# Tuning a nanobody against GcvH

The target is GcvH, a glycine cleavage system protein from the Asgard group: MTEEIVIKDKYVIKKEPFKYTKTHEWLLEQEDGTWLYGITGYAATELGELAFVEFPEVGDTFEAEESMGVIEALKTVSDYYAPFDCEVVEIHEELEDDANIIHEDCYGEGWMLKVKPTNGTDTLITAEEYAEIVKKEIEH

The starting binder is a 116-residue nanobody: EVKLVESGGGLVQPGGSLRLSCAASGSHANLHIMGWYRQTPGKQRDLVADIRLDGSTIYGDSVKGRFTISRDNTKNTVYLQMNSLKPEDTAVYYCYGRQLLGGEYWGQGTQVTVSS

This is the structural model for those sequences.
Amino acid sequence: MTEEIVIKDKYVIKKEPFKYTKTHEWLLEQEDGTWLYGITGYAATELGELAFVEFPEVGDTFEAEESMGVIEALKTVSDYYAPFDCEVVEIHEELEDDANIIHEDCYGEGWMLKVKPTNGTDTLITAEEYAEIVKKEIEH
Amino acid sequence: EVKLVESGGGLVQPGGSLRLSCAASGSHANLHIMGWYRQTPGKQRDLVADIRLDGSTIYGDSVKGRFTISRDNTKNTVYLQMNSLKPEDTAVYYCYGRQLLGGEYWGQGTQVTVSS
């Protein structure tokens, strides 16, 4: 069972083994050394109803903080970013037909990509560090 | 990419008013946060005000009660109404925008000078 941080009785942040970015993405390392990637519950809530997720192609490579694609919500659009230098090894194609899965289970079935690091993962932050970012955004 | 274009700066007497505008254009110009920062020479940029798509706002302490931020989401434009201007408000004012998941953008800046 993964422990959680809950902010304002609403925003759930999963603790270890989940890792985070400053741009509201979560990462979960798999046994084969690849990482599952998605957006956090805070990000999903703030985006609201989702219309479309634009994916890269499997095999595409990115540098840390480079845009890998776009999430379109009904009221806004946002890029989502590489968590570290990486190669895309899998996309969650079902989200192309039903992006609402992200709202149903953002830390589980709402995963978006599987990526393989190409230059380490030192960019990632802990749930506690990410929680402080969320608290600041909520207050100011 | 998004481009931010500012207007409305200038010279005004203490106690006067100015209205700044900033329009976002380009792909994905429907920014989650739009707002204004200001900078005096030798100092870092300070938050003046920002506003989210839902209309919620944050103001810097020194401008609360005097400045009002608003946005027109159909034009992707943010406005800053500056009343009761003081010499301390003299600065370059930069338009700022951000997507929810990152993606920060800055305007070129517009000079506001408050002097008798």

The site centers on a target strand running from Thr76 to Tyr81, with Lys75 just before it. Nearby lie a helix bearing Ala43, Glu46 and Leu47, and the end of the target chain, with Glu137 and His140. Numbering is sequential along each chain and follows no antibody scheme.

All structures and outcomes here are computed predictions, and real binding may differ. Each variant is built on the best design so far, the template, and compared with it.

## The binder's loops along the central strand

The first variant puts asparagine in place of Arg52 and serine in place of Leu53 in CDR2, plus phenylalanine in place of Gln99 in CDR3. Arg52 forms a salt bridge with target Glu46, Leu53 rests on target Thr76, and Gln99 hydrogen-bonds to target Asp79 and Tyr81. The combination ranks worse and has no reliable docking position. Lost polar bonds may be responsible, but no single mutation can be blamed.

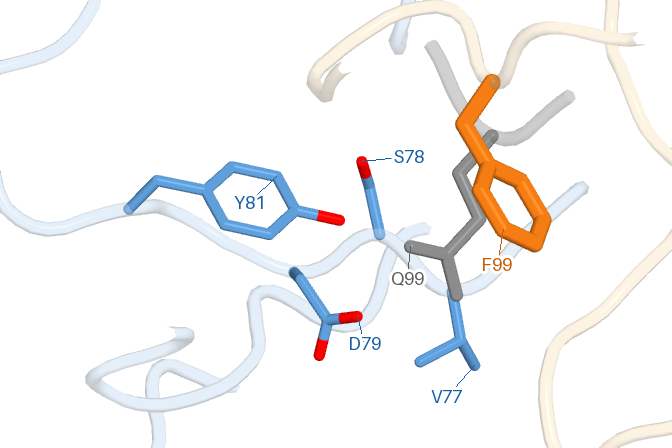
Phenylalanine (orange) in place of Gln99 (gray), with target Val77, Ser78, Asp79 and Tyr81 in blue. Only one of the repeated predictions is pictured each time, with dashes for its possible hydrogen bonds; the description keeps to bonds found in a majority of the models.

Next comes lysine in place of Asn30, a CDR1 residue that bonds to the backbone of target Lys75 and, through its own backbone, to target Thr76. The ranking is about the same, so the template stays. The lysine only grazes target residues 75 to 77, suggesting that the old bonds are dispensable.

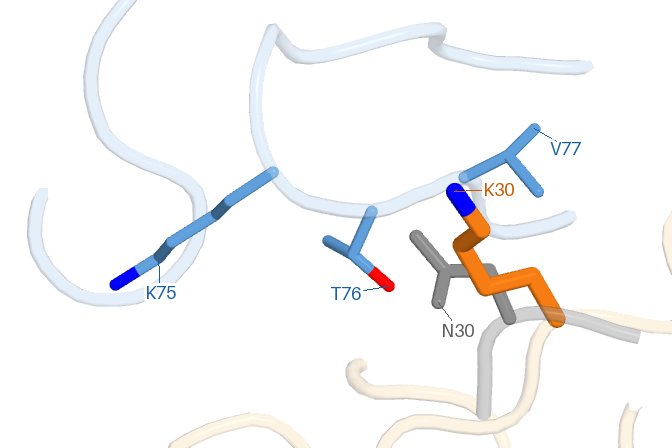
Lysine in place of Asn30, beside target Lys75, Thr76 and Val77.

Also in CDR1, lysine goes in place of His28, which lies against target Val70 and Val77. This is predicted to stabilize the complex and becomes the template. Lys28 still touches Val77 and forms a salt bridge with target Asp79. The charge pair probably outweighs the hydrogen bond that binder Gln99 loses to the same aspartate.

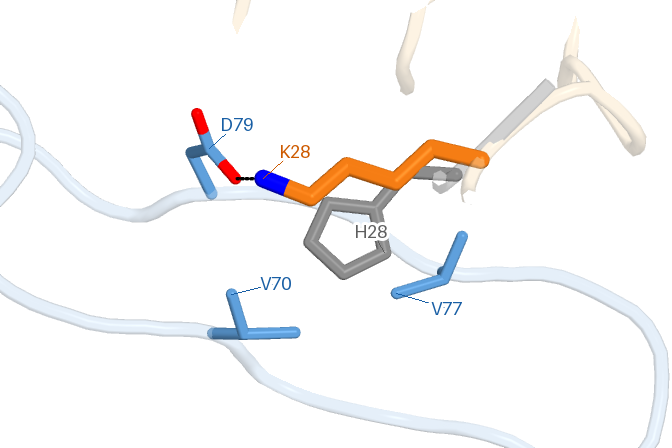
Lysine in place of His28, with target Val70, Val77 and Asp79.

In CDR3, serine goes in place of Gly103, whose backbone bonds to target Tyr81. The variant ranks far worse and cannot be placed with confidence. The loop may need glycine's small size or its unusual backbone freedom.

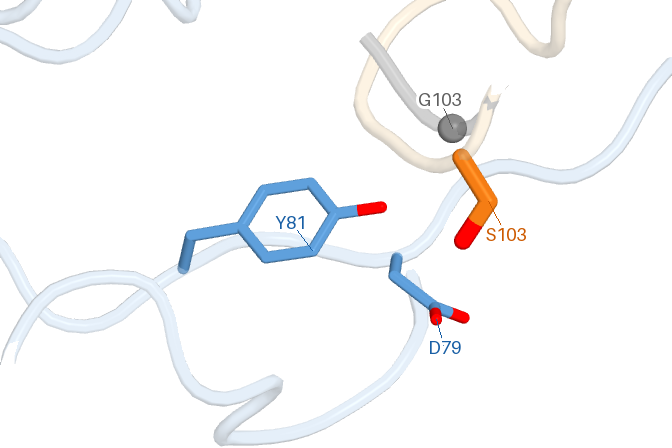
Serine in place of Gly103, overlaid on the template's pose near target Asp79 and Tyr81.

Another variant combines lysine in place of Asn30, alanine in place of Thr57 and asparagine in place of Gln99. Asn30 bonds to target Lys75 and Thr76, Thr57 in CDR2 has no lasting contact, and Gln99 bonds to target Tyr81 and the Asp79 backbone. The trio ranks far better, and all three are carried forward.

Lys30 now pairs backbone to backbone with target Val77, Asn99 hydrogen-bonds to target Ser78 and Tyr81, and Ala57 remains uninvolved. Binder Asp50 and Arg52 also gain bonds to target His140. The shorter amide at 99 may let the loops settle against the strand, though the credit cannot be divided. Lys30 alone makes little difference in the starting design.

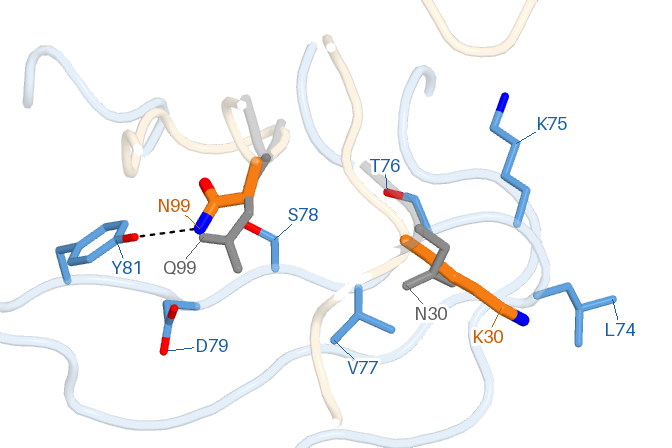
Asparagine in place of Gln99 and lysine in place of Asn30, along target Leu74 to Asp79 and Tyr81.

## Around Glu137 and His140

Proline in place of Leu31 comes with glutamate in place of Asp50 and asparagine in place of Arg52. Leu31 only brushes target Thr76, while Asp50 and Arg52 both bond to target His140, and Arg52 also pairs with target Glu137. The set is predicted to destabilize the complex greatly, leaving its geometry uncertain. Disrupted CDR2 bonds or a proline-stiffened CDR1 could each contribute.

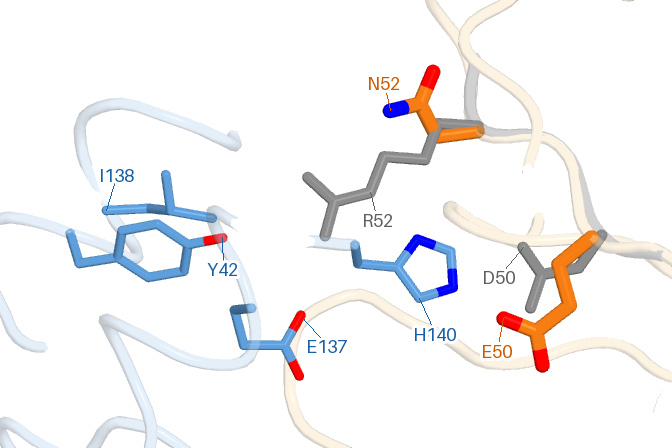
Asparagine in place of Arg52 and glutamate in place of Asp50, overlaid on the template's pose near target Tyr42, Glu137 and His140.

Tyrosine in place of Arg98 changes the CDR3 residue that forms a salt bridge with target Glu137. It ranks far worse, with no dependable pose. The likely reason is that a neutral ring cannot replace the charge pair.

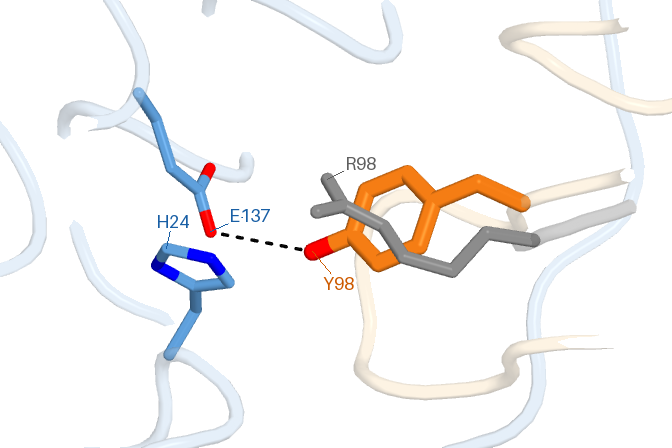
Tyrosine in place of Arg98, with target His24 and Glu137.

The next variant has tryptophan in place of Arg52, valine in place of Leu53 and arginine in place of Leu101. Arg52 holds target Glu137 and His140, Leu53 leans on target Lys75, and Leu101 in CDR3 nestles among target Thr23, Glu25, Tyr80 and Tyr81. The result ranks far worse, and no clear binding arrangement emerges. Burying a charge at 101 or losing one at 52 could be costly.

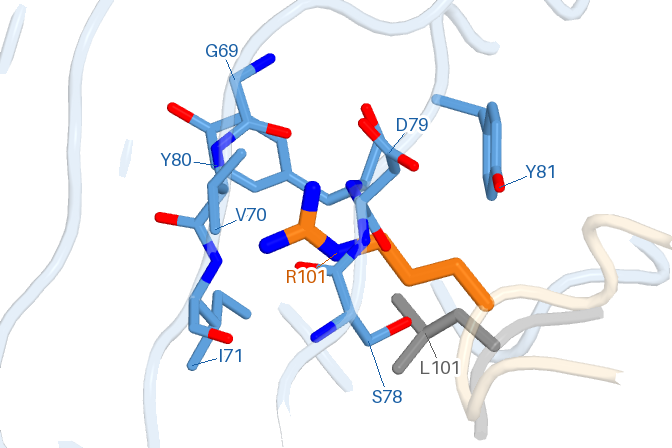
Arginine in place of Leu101, overlaid on the template's pose near target Gly69 to Ile71 and Ser78 to Tyr81.

## Lys75 and the surface under CDR3

Valine in place of Leu53 now appears alone, shortening the side chain that meets target Lys75. It ranks better and joins the template. Val53 keeps that contact, the backbone of binder His32 gains a bond to target Thr76, and binder Arg52 loses its salt bridge to target Glu137. A smaller residue may give neighboring CDR1 room to approach the strand.

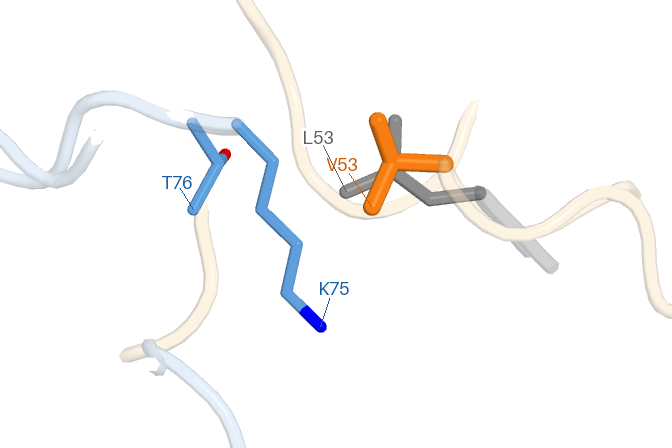
Valine in place of Leu53, beside target Lys75 and Thr76.

Phenylalanine in place of Leu101 brings a ring to the pocket lined by target Thr23, Glu25, Tyr80 and Tyr81. A large destabilization is predicted. The ring reaches other target residues, including Ile39, Ala43 and Leu47, but the backbone bond to target Ser78 disappears, as does binder Asn99's bond to target Asp79. The extra bulk seems to shift CDR3 out of alignment.

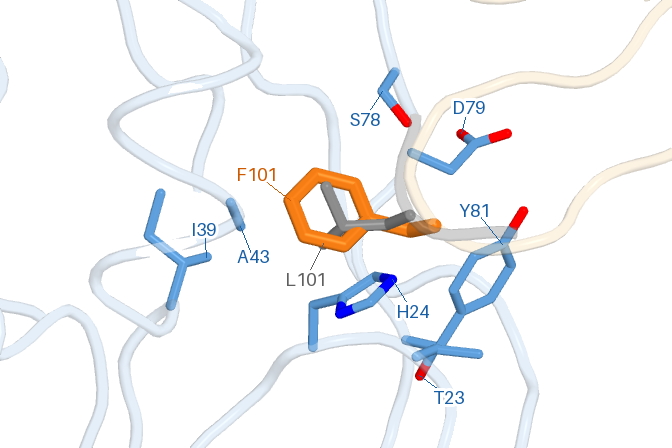
Phenylalanine in place of Leu101, among target Thr23, His24, Ile39, Ala43, Ser78 and Tyr81.

Threonine then goes in place of Asn99, which in this template hydrogen-bonds to target Ser78, Asp79 and Tyr81. This ranks far worse. Only the Ser78 bond survives, probably because a short hydroxyl side chain cannot span the partners an amide reaches.

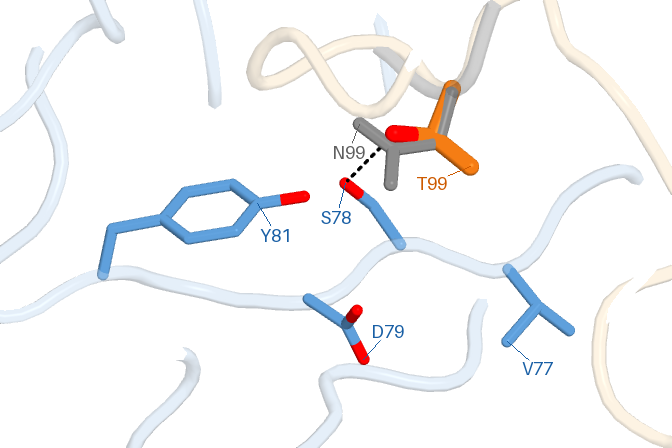
Threonine in place of Asn99, with target Val77, Ser78, Asp79 and Tyr81.

Leucine in place of Val53 is combined with threonine in place of Ile58 and glutamine in place of Leu101. The old residues touch the target at Lys75, His140 and the pocket by Tyr80, respectively. The variant ranks far worse, and its placement is unresolved. It undoes the earlier gain at 53 and makes two hydrophobic contacts polar, any of which may contribute.

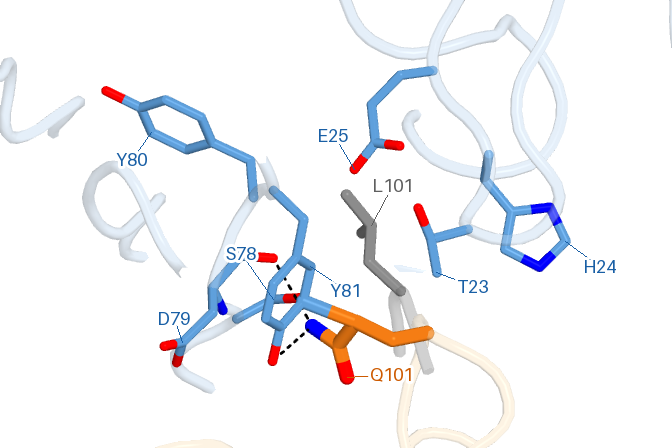
Glutamine in place of Leu101, near target Thr23 to Glu25 and Ser78 to Tyr81.

Histidine in place of Arg98 again alters the partner of target Glu137. It is predicted to destabilize the complex strongly. His98 makes no sustained contact, and binder Lys28 loses its packing against target Val70 and Val77. Shorter and mostly uncharged, histidine presumably cannot anchor the loop as arginine does.

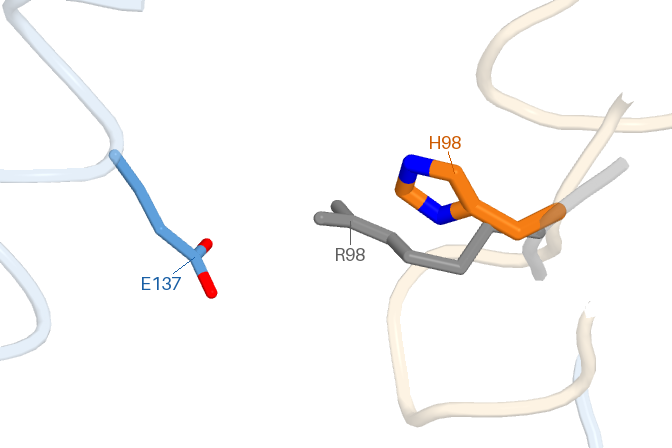
Histidine in place of Arg98, with target Glu137.

Leucine in place of Asn99 puts a similarly sized hydrocarbon where the amide bonds to target Ser78, Asp79 and Tyr81. The design ranks far worse. Leu99 lies against target Val77 and Ser78 without hydrogen bonding, which suggests that filling the space is not enough.

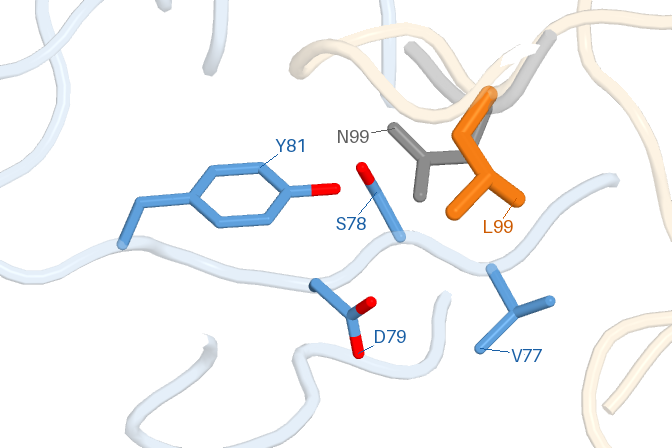
Leucine in place of Asn99, with target Val77, Ser78, Asp79 and Tyr81.

Aspartate in place of Val53 sets a negative charge where valine touches target Lys75. It ranks worse. Asp53 keeps the contact and adds a salt bridge to that lysine, so contacts alone do not explain the result. Perhaps the pair fails to repay the cost of shedding water.

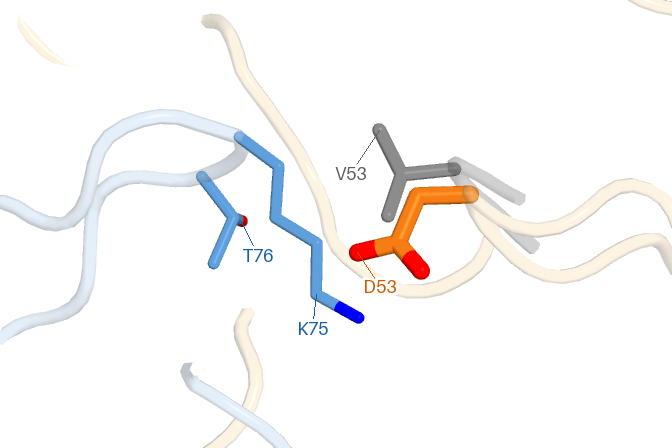
Aspartate in place of Val53, beside target Lys75 and Thr76.

## The whole interface

The best design carries Lys28, Lys30, Val53, Ala57 and Asn99, and ranks far better than the start, with a confidently predicted interface: EVKLVESGGGLVQPGGSLRLSCAASGSKAKLHIMGWYRQTPGKQRDLVADIRVDGSAIYGDSVKGRFTISRDNTKNTVYLQMNSLKPEDTAVYYCYGRNLLGGEYWGQGTQVTVSS

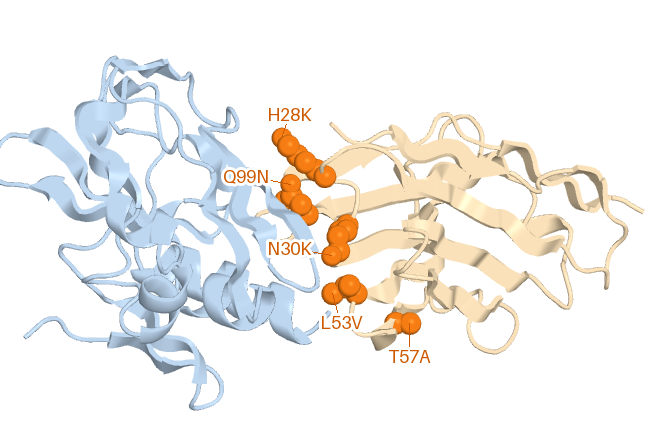
The final complex, with the target pale blue, the binder pale orange and side chains that differ from the start as orange spheres.

The predictions favor a binder that hydrogen-bonds along the target's Thr76 to Tyr81 strand, using its backbone at positions 30, 32, 101 and 103 and a short amide at 99. They also favor long, positive side chains facing target acids: lysine at 28 for Asp79 and arginine at 98 for Glu137. Modest hydrophobic residues suit the packing sites, with valine at 53 and leucine at 101. Binder Arg52 and Ile58 meet the end of the target chain and binder Leu100 covers the helix, though none is tested alone.

The changes to avoid, by these predictions, are tyrosine or histidine at 98, threonine or leucine at 99, phenylalanine at 101, serine at 103 and aspartate at 53. Extra packing appears to be a poor trade when it costs hydrogen bonds to the strand.